# A minibinder against acetyl-CoA carboxylase carboxyl transferase subunit beta

The starting design was an 87-residue minibinder that laid its first and third helices across a largely hydrophobic surface of acetyl-coenzyme A carboxylase carboxyl transferase subunit beta. All structures and binding effects here are model predictions, not experimental findings.

Target sequence: MGLFSSKRSKNKYATLTSKSKLTVDIVDDNKWKKCNQCNEIIYNEDLKNNLNVCPKCGNYFRLTAFERIELLIDEGTFFEEDMTLNSKNVLSFPEYEEKLEIAREKSRMLDGVISGIGTINGIKVSIAAMEFNFMGGSMGSVVGERITRALELGLKEKIPVVIVSSSGGARMQEGILSLMQMAKTSGAVKKLNEAGIPFISVPVDPTTGGVTASFAMLGDVIITEPNALIAFAGPRVIEQTVNQKLPKGFQRAEFLLEHGMVDIISERKDLKTTIYRVLEKLV

Starting binder: SDEEKEEDKKFLSKIRSNLTDIMLEFVELYLGDTPDKEKVEELKEQVEDLQELLDDFEDKDNPRRIMLKFLANMLYGHIEEYLKKIS

Predicted structure:
Amino acid sequence: MGLFSSKRSKNKYATLTSKSKLTVDIVDDNKWKKCNQCNEIIYNEDLKNNLNVCPKCGNYFRLTAFERIELLIDEGTFFEEDMTLNSKNVLSFPEYEEKLEIAREKSRMLDGVISGIGTINGIKVSIAAMEFNFMGGSMGSVVGERITRALELGLKEKIPVVIVSSSGGARMQEGILSLMQMAKTSGAVKKLNEAGIPFISVPVDPTTGGVTASFAMLGDVIITEPNALIAFAGPRVIEQTVNQKLPKGFQRAEFLLEHGMVDIISERKDLKTTIYRVLEKLV
Amino acid sequence: SDEEKEEDKKFLSKIRSNLTDIMLEFVELYLGDTPDKEKVEELKEQVEDLQELLDDFEDKDNPRRIMLKFLANMLYGHIEEYLKKIS
Repeated sequence: MGLFSSKRSKNKYATLTSKSKLTVDIVDDNKWKKCNQCNEIIYNEDLKNNLNVCPKCGNYFRLTAFERIELLIDEGTFFEEDMTLNSKNVLSFPEYEEKLEIAREKSRMLDGVISGIGTINGIKVSIAAMEFNFMGGSMGSVVGERITRALELGLKEKIPVVIVSSSGGARMQEGILSLMQMAKTSGAVKKLNEAGIPFISVPVDPTTGGVTASFAMLGDVIITEPNALIAFAGPRVIEQTVNQKLPKGFQRAEFLLEHGMVDIISERKDLKTTIYRVLEKLV
Repeated sequence: SDEEKEEDKKFLSKIRSNLTDIMLEFVELYLGDTPDKEKVEELKEQVEDLQELLDDFEDKDNPRRIMLKFLANMLYGHIEEYLKKIS
């Protein structure tokens, strides 16, 4: 009966008679979330079953890129592209390679985009979804390349492109690299437009910086979610640049809809159907 | 009027298209092996022309116009930084 001694070095799990108590504590920590809008305690399964919309106040929690694909693409029809494409530190910014490795470990992704082909209620599309949890959704070289390739795939296959954007914007480690990605993605959109291939852009909360200033606002139809922040810079920076005060809600979805910068605000539960209705009219 | 709004949209769309073309050309020059200061100065002047058109735009609060001013200023800053680097 001394056979348990060496395995007890793994015995973080071998106190099994008290494990149910520890397991309950872990499960309890993972069961609830406090809504930052209404401060109510919400069961995680209730959030999940409500598409990460607070069932009490309607506050929108972020979806992952995988959850965006599941929301929009018909079950069993998604074929992921460019899974092996990796970010490069093109400008050799200090610490960029370390930040990439940390982000990969946190998200279990090689970069911040999931892209491929699938169907939306039977309509074949090239789709890409950005992952905010990967370096704050920043547009690095791999992200920009995968977005560009999704646009180019739509052109090659003569199928509509749908891109769900979520980005915290570009910062110092992305200086000229960000401009290069903005140019590349904007150019791909221009080629798509010239070929008459539809591009539906879906910027969701938040979409900022170079993403907003490039492909995200270049869609033939731009669809977003309620109260989404869709910003190209901080309000103070904008006010300094244009030397005027900004109206309330200037970079919020509702203001942008009112002024024709966004075409549709769709509830998350209706988003797939809304995109389908637009695709029907465009193809 | 609806007609004025449609004309404004077309005008701002042309500016956005021109900024895209300038951005693409600048990136190609930036990546090039031999600096072409004259061509980069020409791009800078084209951005300045677009900045002036945006400054003269009647509806100062148009969110598309404001975004395009910011984009033009950002591109201008990158071009100026590059010109300093190669001078």

Binder helix 1 followed the target helix carrying Leu179, Met180 and Ala183, with a salt bridge from binder Asp21 to target Lys190. Helix 3 reached from target Phe255 and Met261, past Phe232, back to Leu179. Throughout, residues numbered above 87 are the target's, and all mutations are the binder's. Each step was built on and compared with the reference, the best design up to that point.

## Step 1: L24I, D61N and F70Q

Predicted binding with L24I, D61N and F70Q improved, and this variant became the reference. In helix 1, Ile24 kept the contact with target Ala183 but lost Gly187. In the loop, Asn61 preserved the hydrogen bond to Gln244 and added Pro247. In helix 3, Gln70 stayed against Phe232, exchanging Ala233, Val237 and Thr241 for Ile238. Binder Arg16 and Ser17 lost hydrogen bonds to Ser186 and Lys190, respectively, though Arg16 gained one to the Ser214 backbone. This reshuffling did not clearly explain the gain.

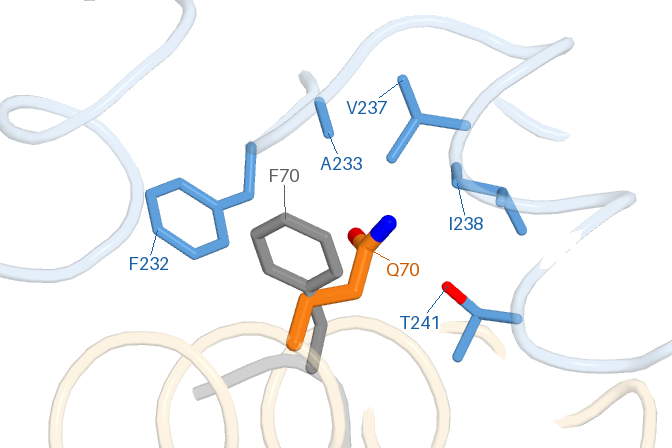
F70Q beside target Phe232, Ala233, Val237, Ile238 and Thr241, with the old side chain gray, the new one orange and target residues blue. Only one of the repeated predictions is pictured each time, with dashes for its possible hydrogen bonds; the text follows the consensus of the predictions, so the two can differ.

## Step 2: P63V, M74V and H78W

Per the model, P63V, M74V and H78W probably impaired recognition of the target severely, and they were dropped. Pro63 had nestled among target Phe250, Phe255, Leu256, His259 and Met261; valine lost Phe250 and Leu256. Val74 traded Met182 for Met172, while Trp78 added Ile176 to Gly175 and Leu179. A poorer fit at 63 or 74 was plausible, particularly as valine is a weak helix former.

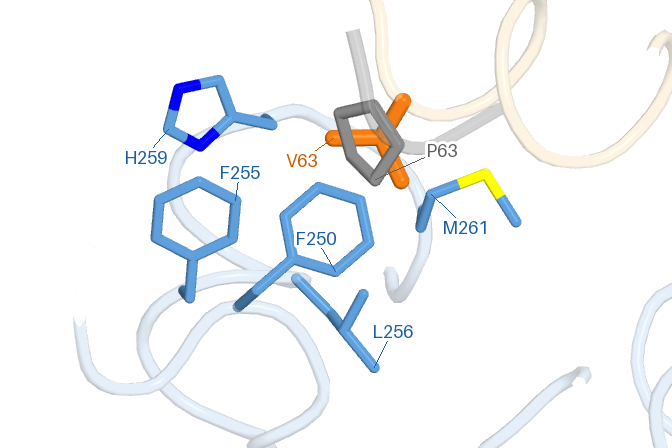
P63V among target Phe250, Phe255, Leu256, His259 and Met261.

## Step 3: R16Q and L71F

Carrying R16Q and L71F, the binder was predicted to bind better than the reference, and replaced it. Gln16 gave up arginine's hydrogen bonds to the target backbone at Ala213 and Ser214 but stayed against Leu218. Leu71 had only grazed Met182 and Ala213, whereas phenylalanine rested on both. Binder Met67 gained Ala213 and Met217, and Gln70 hydrogen-bonded to the Ala233 backbone, although Asn61 released Gln244. Removing a charge from a hydrophobic patch and filling a gap could each have helped.

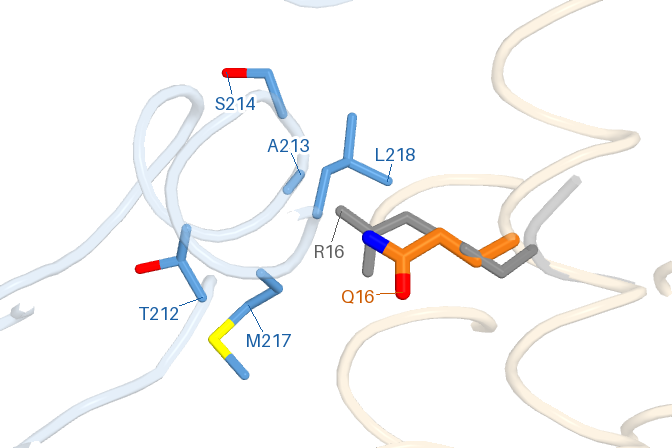
R16Q near target Thr212, Ala213, Ser214, Met217 and Leu218.

## Step 4: M23Y, P63H and M67Y

M23Y, P63H and M67Y amounted to a large downgrade in predicted binding and were discarded. Met23 had lain against target Leu179, Met182 and Ala183, Pro63 against the patch around Phe255, and Met67 against Ala213, Met217 and Met261. The variant could not be placed reliably, so its contacts were unknown. Rigid, partly polar rings may have overcrowded these sites.

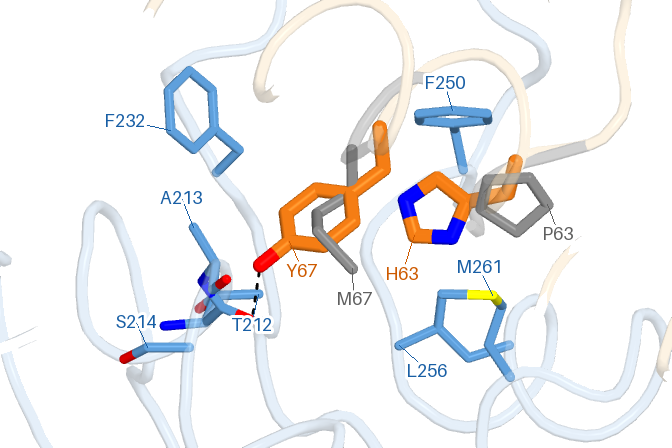
M67Y and P63H with target Thr212, Ala213, Ser214, Phe232, Phe250, Leu256 and Met261.

## Step 5: K5R and L31V

For the K5R and L31V variant, the interface was predicted to bind about the same, so the reference stood. Arg5 only brushed target Glu258, whose backbone Lys5 had hydrogen-bonded, and the shorter Val31 still reached Met180. Both ends of this helix 1 contact strip seemed forgiving.

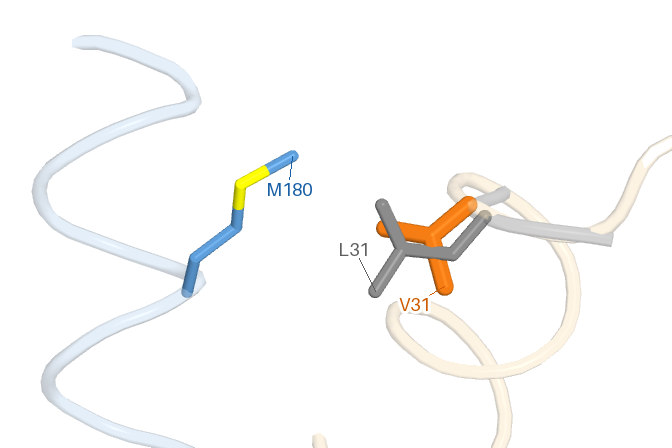
L31V beside target Met180.

## Step 6: Q16T, I24P and L75M

Modelled binding with Q16T, I24P and L75M worsened sharply, and none was kept. Thr16 and Met75 made only glancing contact with their target partners, Leu218 and Leu179. Pro24 retained Ala183 but lost Ser186. Proline cannot donate a backbone hydrogen bond, making it a natural suspect in mid-helix, though it was not tested alone.

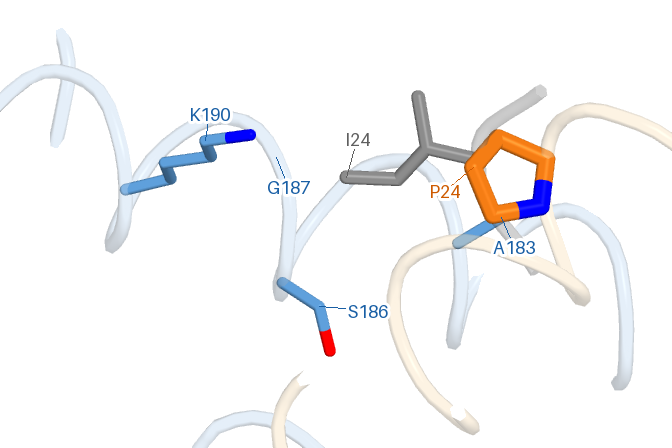
I24P facing target Ala183, Ser186, Gly187 and Lys190.

## Step 7: Q16E and N61I

According to the model, Q16E and N61I probably left recognition intact, and the reference was unchanged. Glu16 lay against target Leu218 as glutamine had. Ile61 settled on Gln244 and Pro247, where asparagine had been only loosely engaged, but this extra packing brought no evident benefit.

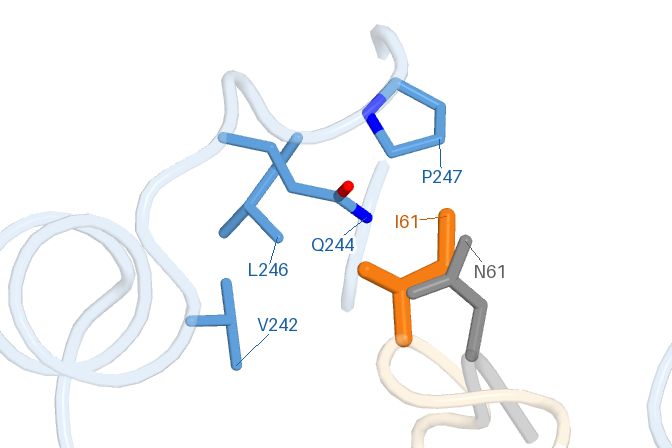
N61I near target Val242, Gln244, Leu246 and Pro247.

## Step 8: Y30F, I66V and F71L

With Y30F, I66V and F71L, the binder was expected to bind like the reference, which stayed. Phe30 held target Ile176 and Met180 without tyrosine's hydroxyl, and Val66 still met Phe250. Leu71 kept Ala213 but lost Met182. This reversion cast doubt on L71F as the sole source of step 3's gain, although other changes could have compensated, including a new contact between binder Glu28 and target Phe93.

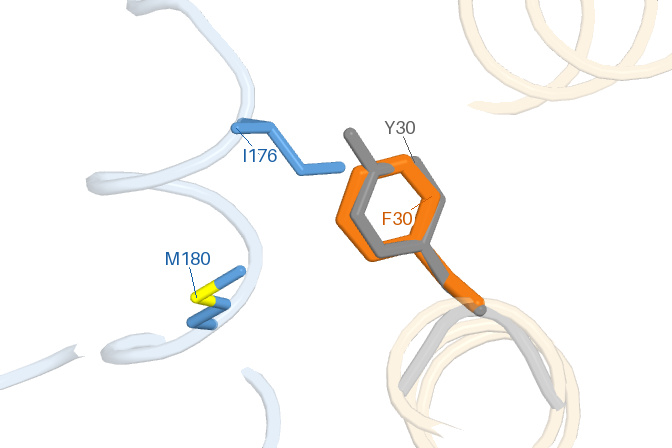
Y30F against target Ile176 and Met180, with the old binder laid onto the new pose.

## Step 9: Y30F and P63L

Y30F and P63L were a major downgrade to computed binding and were rejected. Phe30 again kept target Ile176 and Met180. Leu63 exchanged His259 for Phe250, while binder Met67 shifted from Ala213 and Met217 to Phe232. Since Y30F had been tolerated in step 8, P63L was the likely cause. Proline's compact ring, well suited to the start of a helix, may have seated helix 3 in a way valine, histidine and leucine could not.

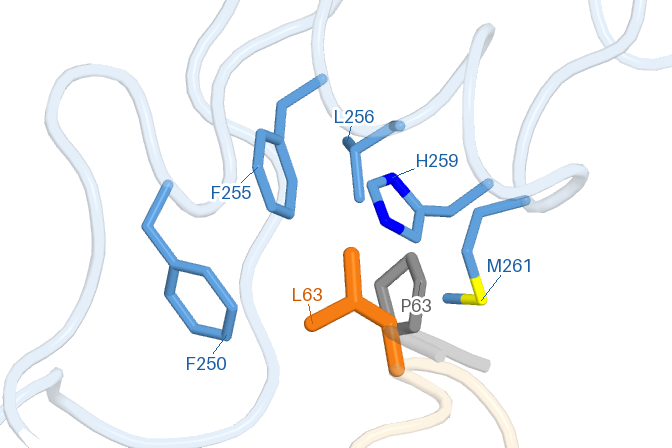
P63L among target Phe250, Phe255, Leu256, His259 and Met261.

## Step 10: D21W and R64M

The D21W and R64M interface bound no differently in the model and was not adopted. Trp21 replaced the salt bridge to target Lys190 with packing against that lysine, and Met64 touched Met261 as arginine had. Neither binder charge appeared essential; arginine had presumably contributed through its aliphatic stem.

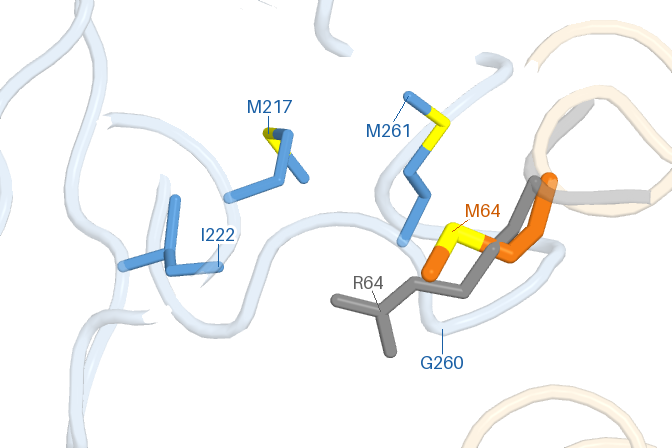
R64M near target Met217, Ile222, Gly260 and Met261.

## Step 11: D21E and M23R

Predicted binding with D21E and M23R fell steeply, and the reference remained. Glu21 preserved the salt bridge to target Lys190. Arg23 kept methionine's partners, reached Ser214, and hydrogen-bonded to Ser186 and the Ala213 backbone, but binder Phe71 lost Met182 and Gln70 lost its bond to Ala233. As position 21 had accepted even tryptophan, M23R looked responsible, perhaps because the new bonds could not repay burying a charge.

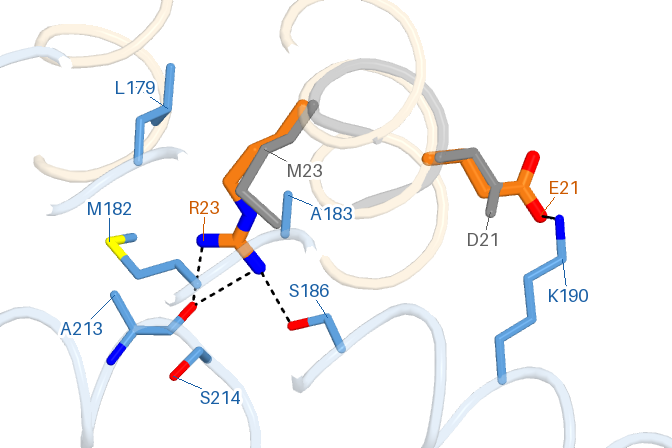
M23R and D21E with target Leu179, Met182, Ala183, Ser186, Lys190, Ala213 and Ser214.

## Step 12: M23L and L75D

Per the model, M23L and L75D probably damaged recognition badly, and both were dropped. Leu23 kept target Met182 and Ala183 but lost Leu179, while Asp75 found no stable partner. Binder Phe26 also left Leu179. Stripping hydrophobic cover from that leucine and placing a carboxylate nearby offered a plausible explanation.

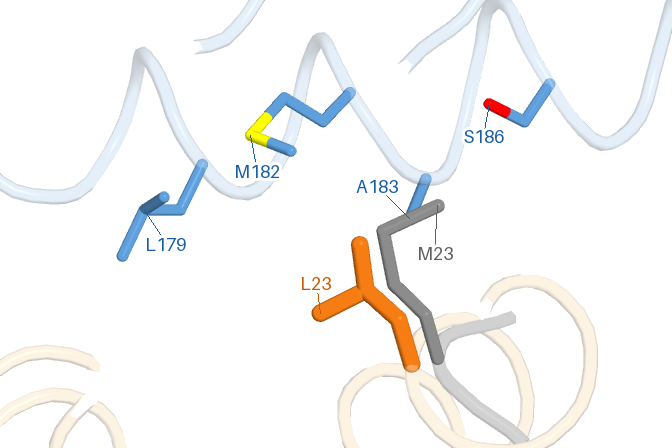
M23L beside target Leu179, Met182, Ala183 and Ser186.

## Step 13: N61D, R64L and M74F

Carrying N61D, R64L and M74F, the binder was predicted to match the reference without displacing it. Asp61 remained marginal, and Leu64 kept target Met261. Phe74 spanned Leu179, Met182 and Phe232 just as methionine had, suggesting that either side chain had the necessary reach.

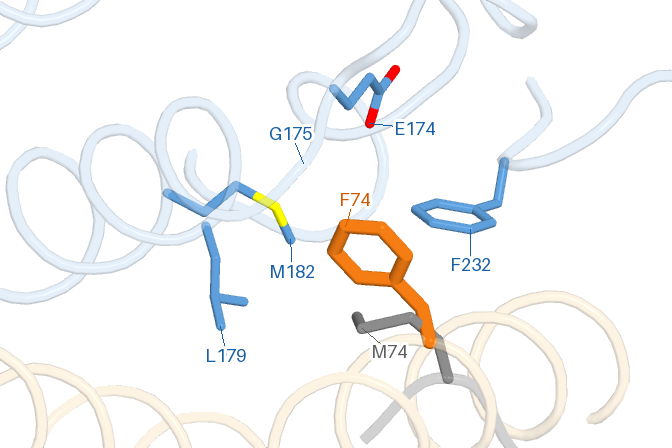
M74F with target Glu174, Gly175, Leu179, Met182 and Phe232.

## Step 14: F26V, Y30E and M74L

F26V, Y30E and M74L were a downgrade to predicted binding and were set aside. Val26 no longer reached target Leu179, Glu30 lost Met180 and scarcely met Ile176, and Leu74 retained only Phe232. Binder Leu75 slipped off Leu179 too. Each mutation thinned the packing around the same target helix, so the cost may have been shared.

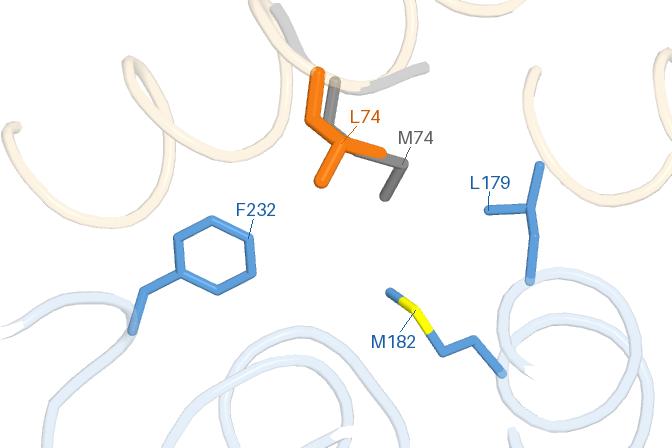
M74L near target Leu179, Met182 and Phe232.

## Step 15: R64W, Q70T and L75A

For the R64W, Q70T and L75A variant, the modelled interface bound far worse, leaving the reference in place. Trp64 added target Gly260 to Met261, but binder Pro63 lost Met261 and Met67 lost Ala213 and Met217. Thr70 gained Thr241 while forfeiting the Ala233 hydrogen bond, and Ala75 fell short of Leu179. The losses along helix 3 suggested poorer seating, with no single cause isolated.

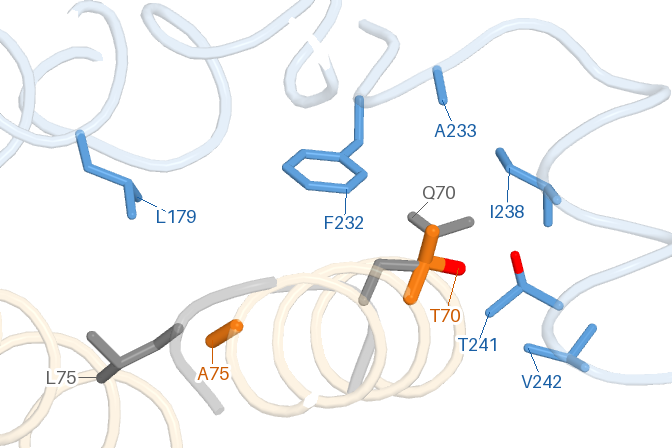
Q70T and L75A with target Leu179, Phe232, Ala233, Ile238, Thr241 and Val242.

## Step 16: L31V and H78N

Computed binding with L31V and H78N held, and the reference was retained. Val31 now only skimmed target Met180, while Asn78 kept Leu179 and lost Gly175. These outer positions apparently tolerated smaller side chains.

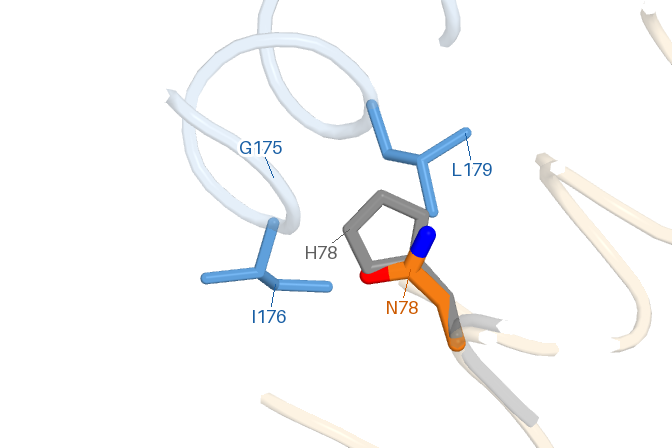
H78N near target Gly175, Ile176 and Leu179.

## Step 17: V27A, Q70F and H78K

In the model, V27A, Q70F and H78K probably impaired recognition, and they were not kept. Ala27 held target Met180 but lost Leu179 and Ala183. Lys78 stayed on Leu179 and hydrogen-bonded to the Gln173 backbone. Phe70 spread across Met172, Phe232, Ala233, Val237, Ile238 and Thr241, but lacked glutamine's hydrogen bond, and binder Phe71 and Met74 lost Ala213 and Phe232, respectively. The ring's broader contact evidently did not offset the combined losses.

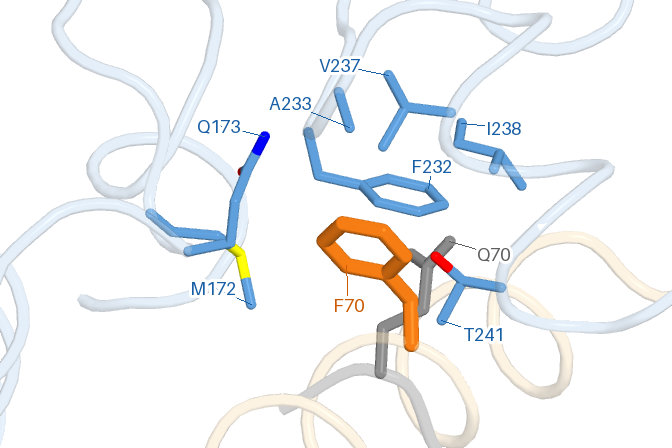
Q70F among target Met172, Gln173, Phe232, Ala233, Val237, Ile238 and Thr241.

## The final design

The best design came from step 3 and carried R16Q, L24I, D61N, F70Q and L71F. It was predicted to bind far better than the start, through a confidently modelled interface.

Final binder: SDEEKEEDKKFLSKIQSNLTDIMIEFVELYLGDTPDKEKVEELKEQVEDLQELLDDFEDKNNPRRIMLKQFANMLYGHIEEYLKKIS

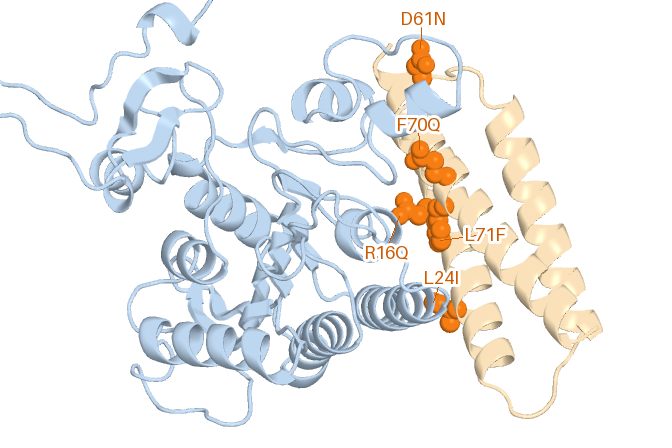
The whole final complex, with the target pale blue, the binder pale orange and side chains that differ from the start as orange spheres.

## What this target wants

The predictions favored close hydrophobic cover of target Leu179, Met180, Met182 and Ala183, supplied by binder Met23, Ile24, Phe26, Val27 and Leu75, an aromatic ring at 30, and methionine or phenylalanine at 74. At the other end, they favored Pro63 against target Phe255, Leu256, His259 and Met261, with Met67 bridging Ala213, Met217 and Met261. Between these patches, Gln70 bonded to the Ala233 backbone and position 71 accepted phenylalanine or leucine.

Every variant that replaced Met23, Pro63 or Leu75 was predicted to bind far worse, although always with other mutations present. The models also argued against buried charge, proline within helix 1 and shortened side chains around target Leu179. Binder positions 5, 21, 31 and 61 looked permissive, while 16 accepted glutamine or glutamate, 64 methionine or leucine, and 78 asparagine. Extra contacts alone did not bring better predicted binding.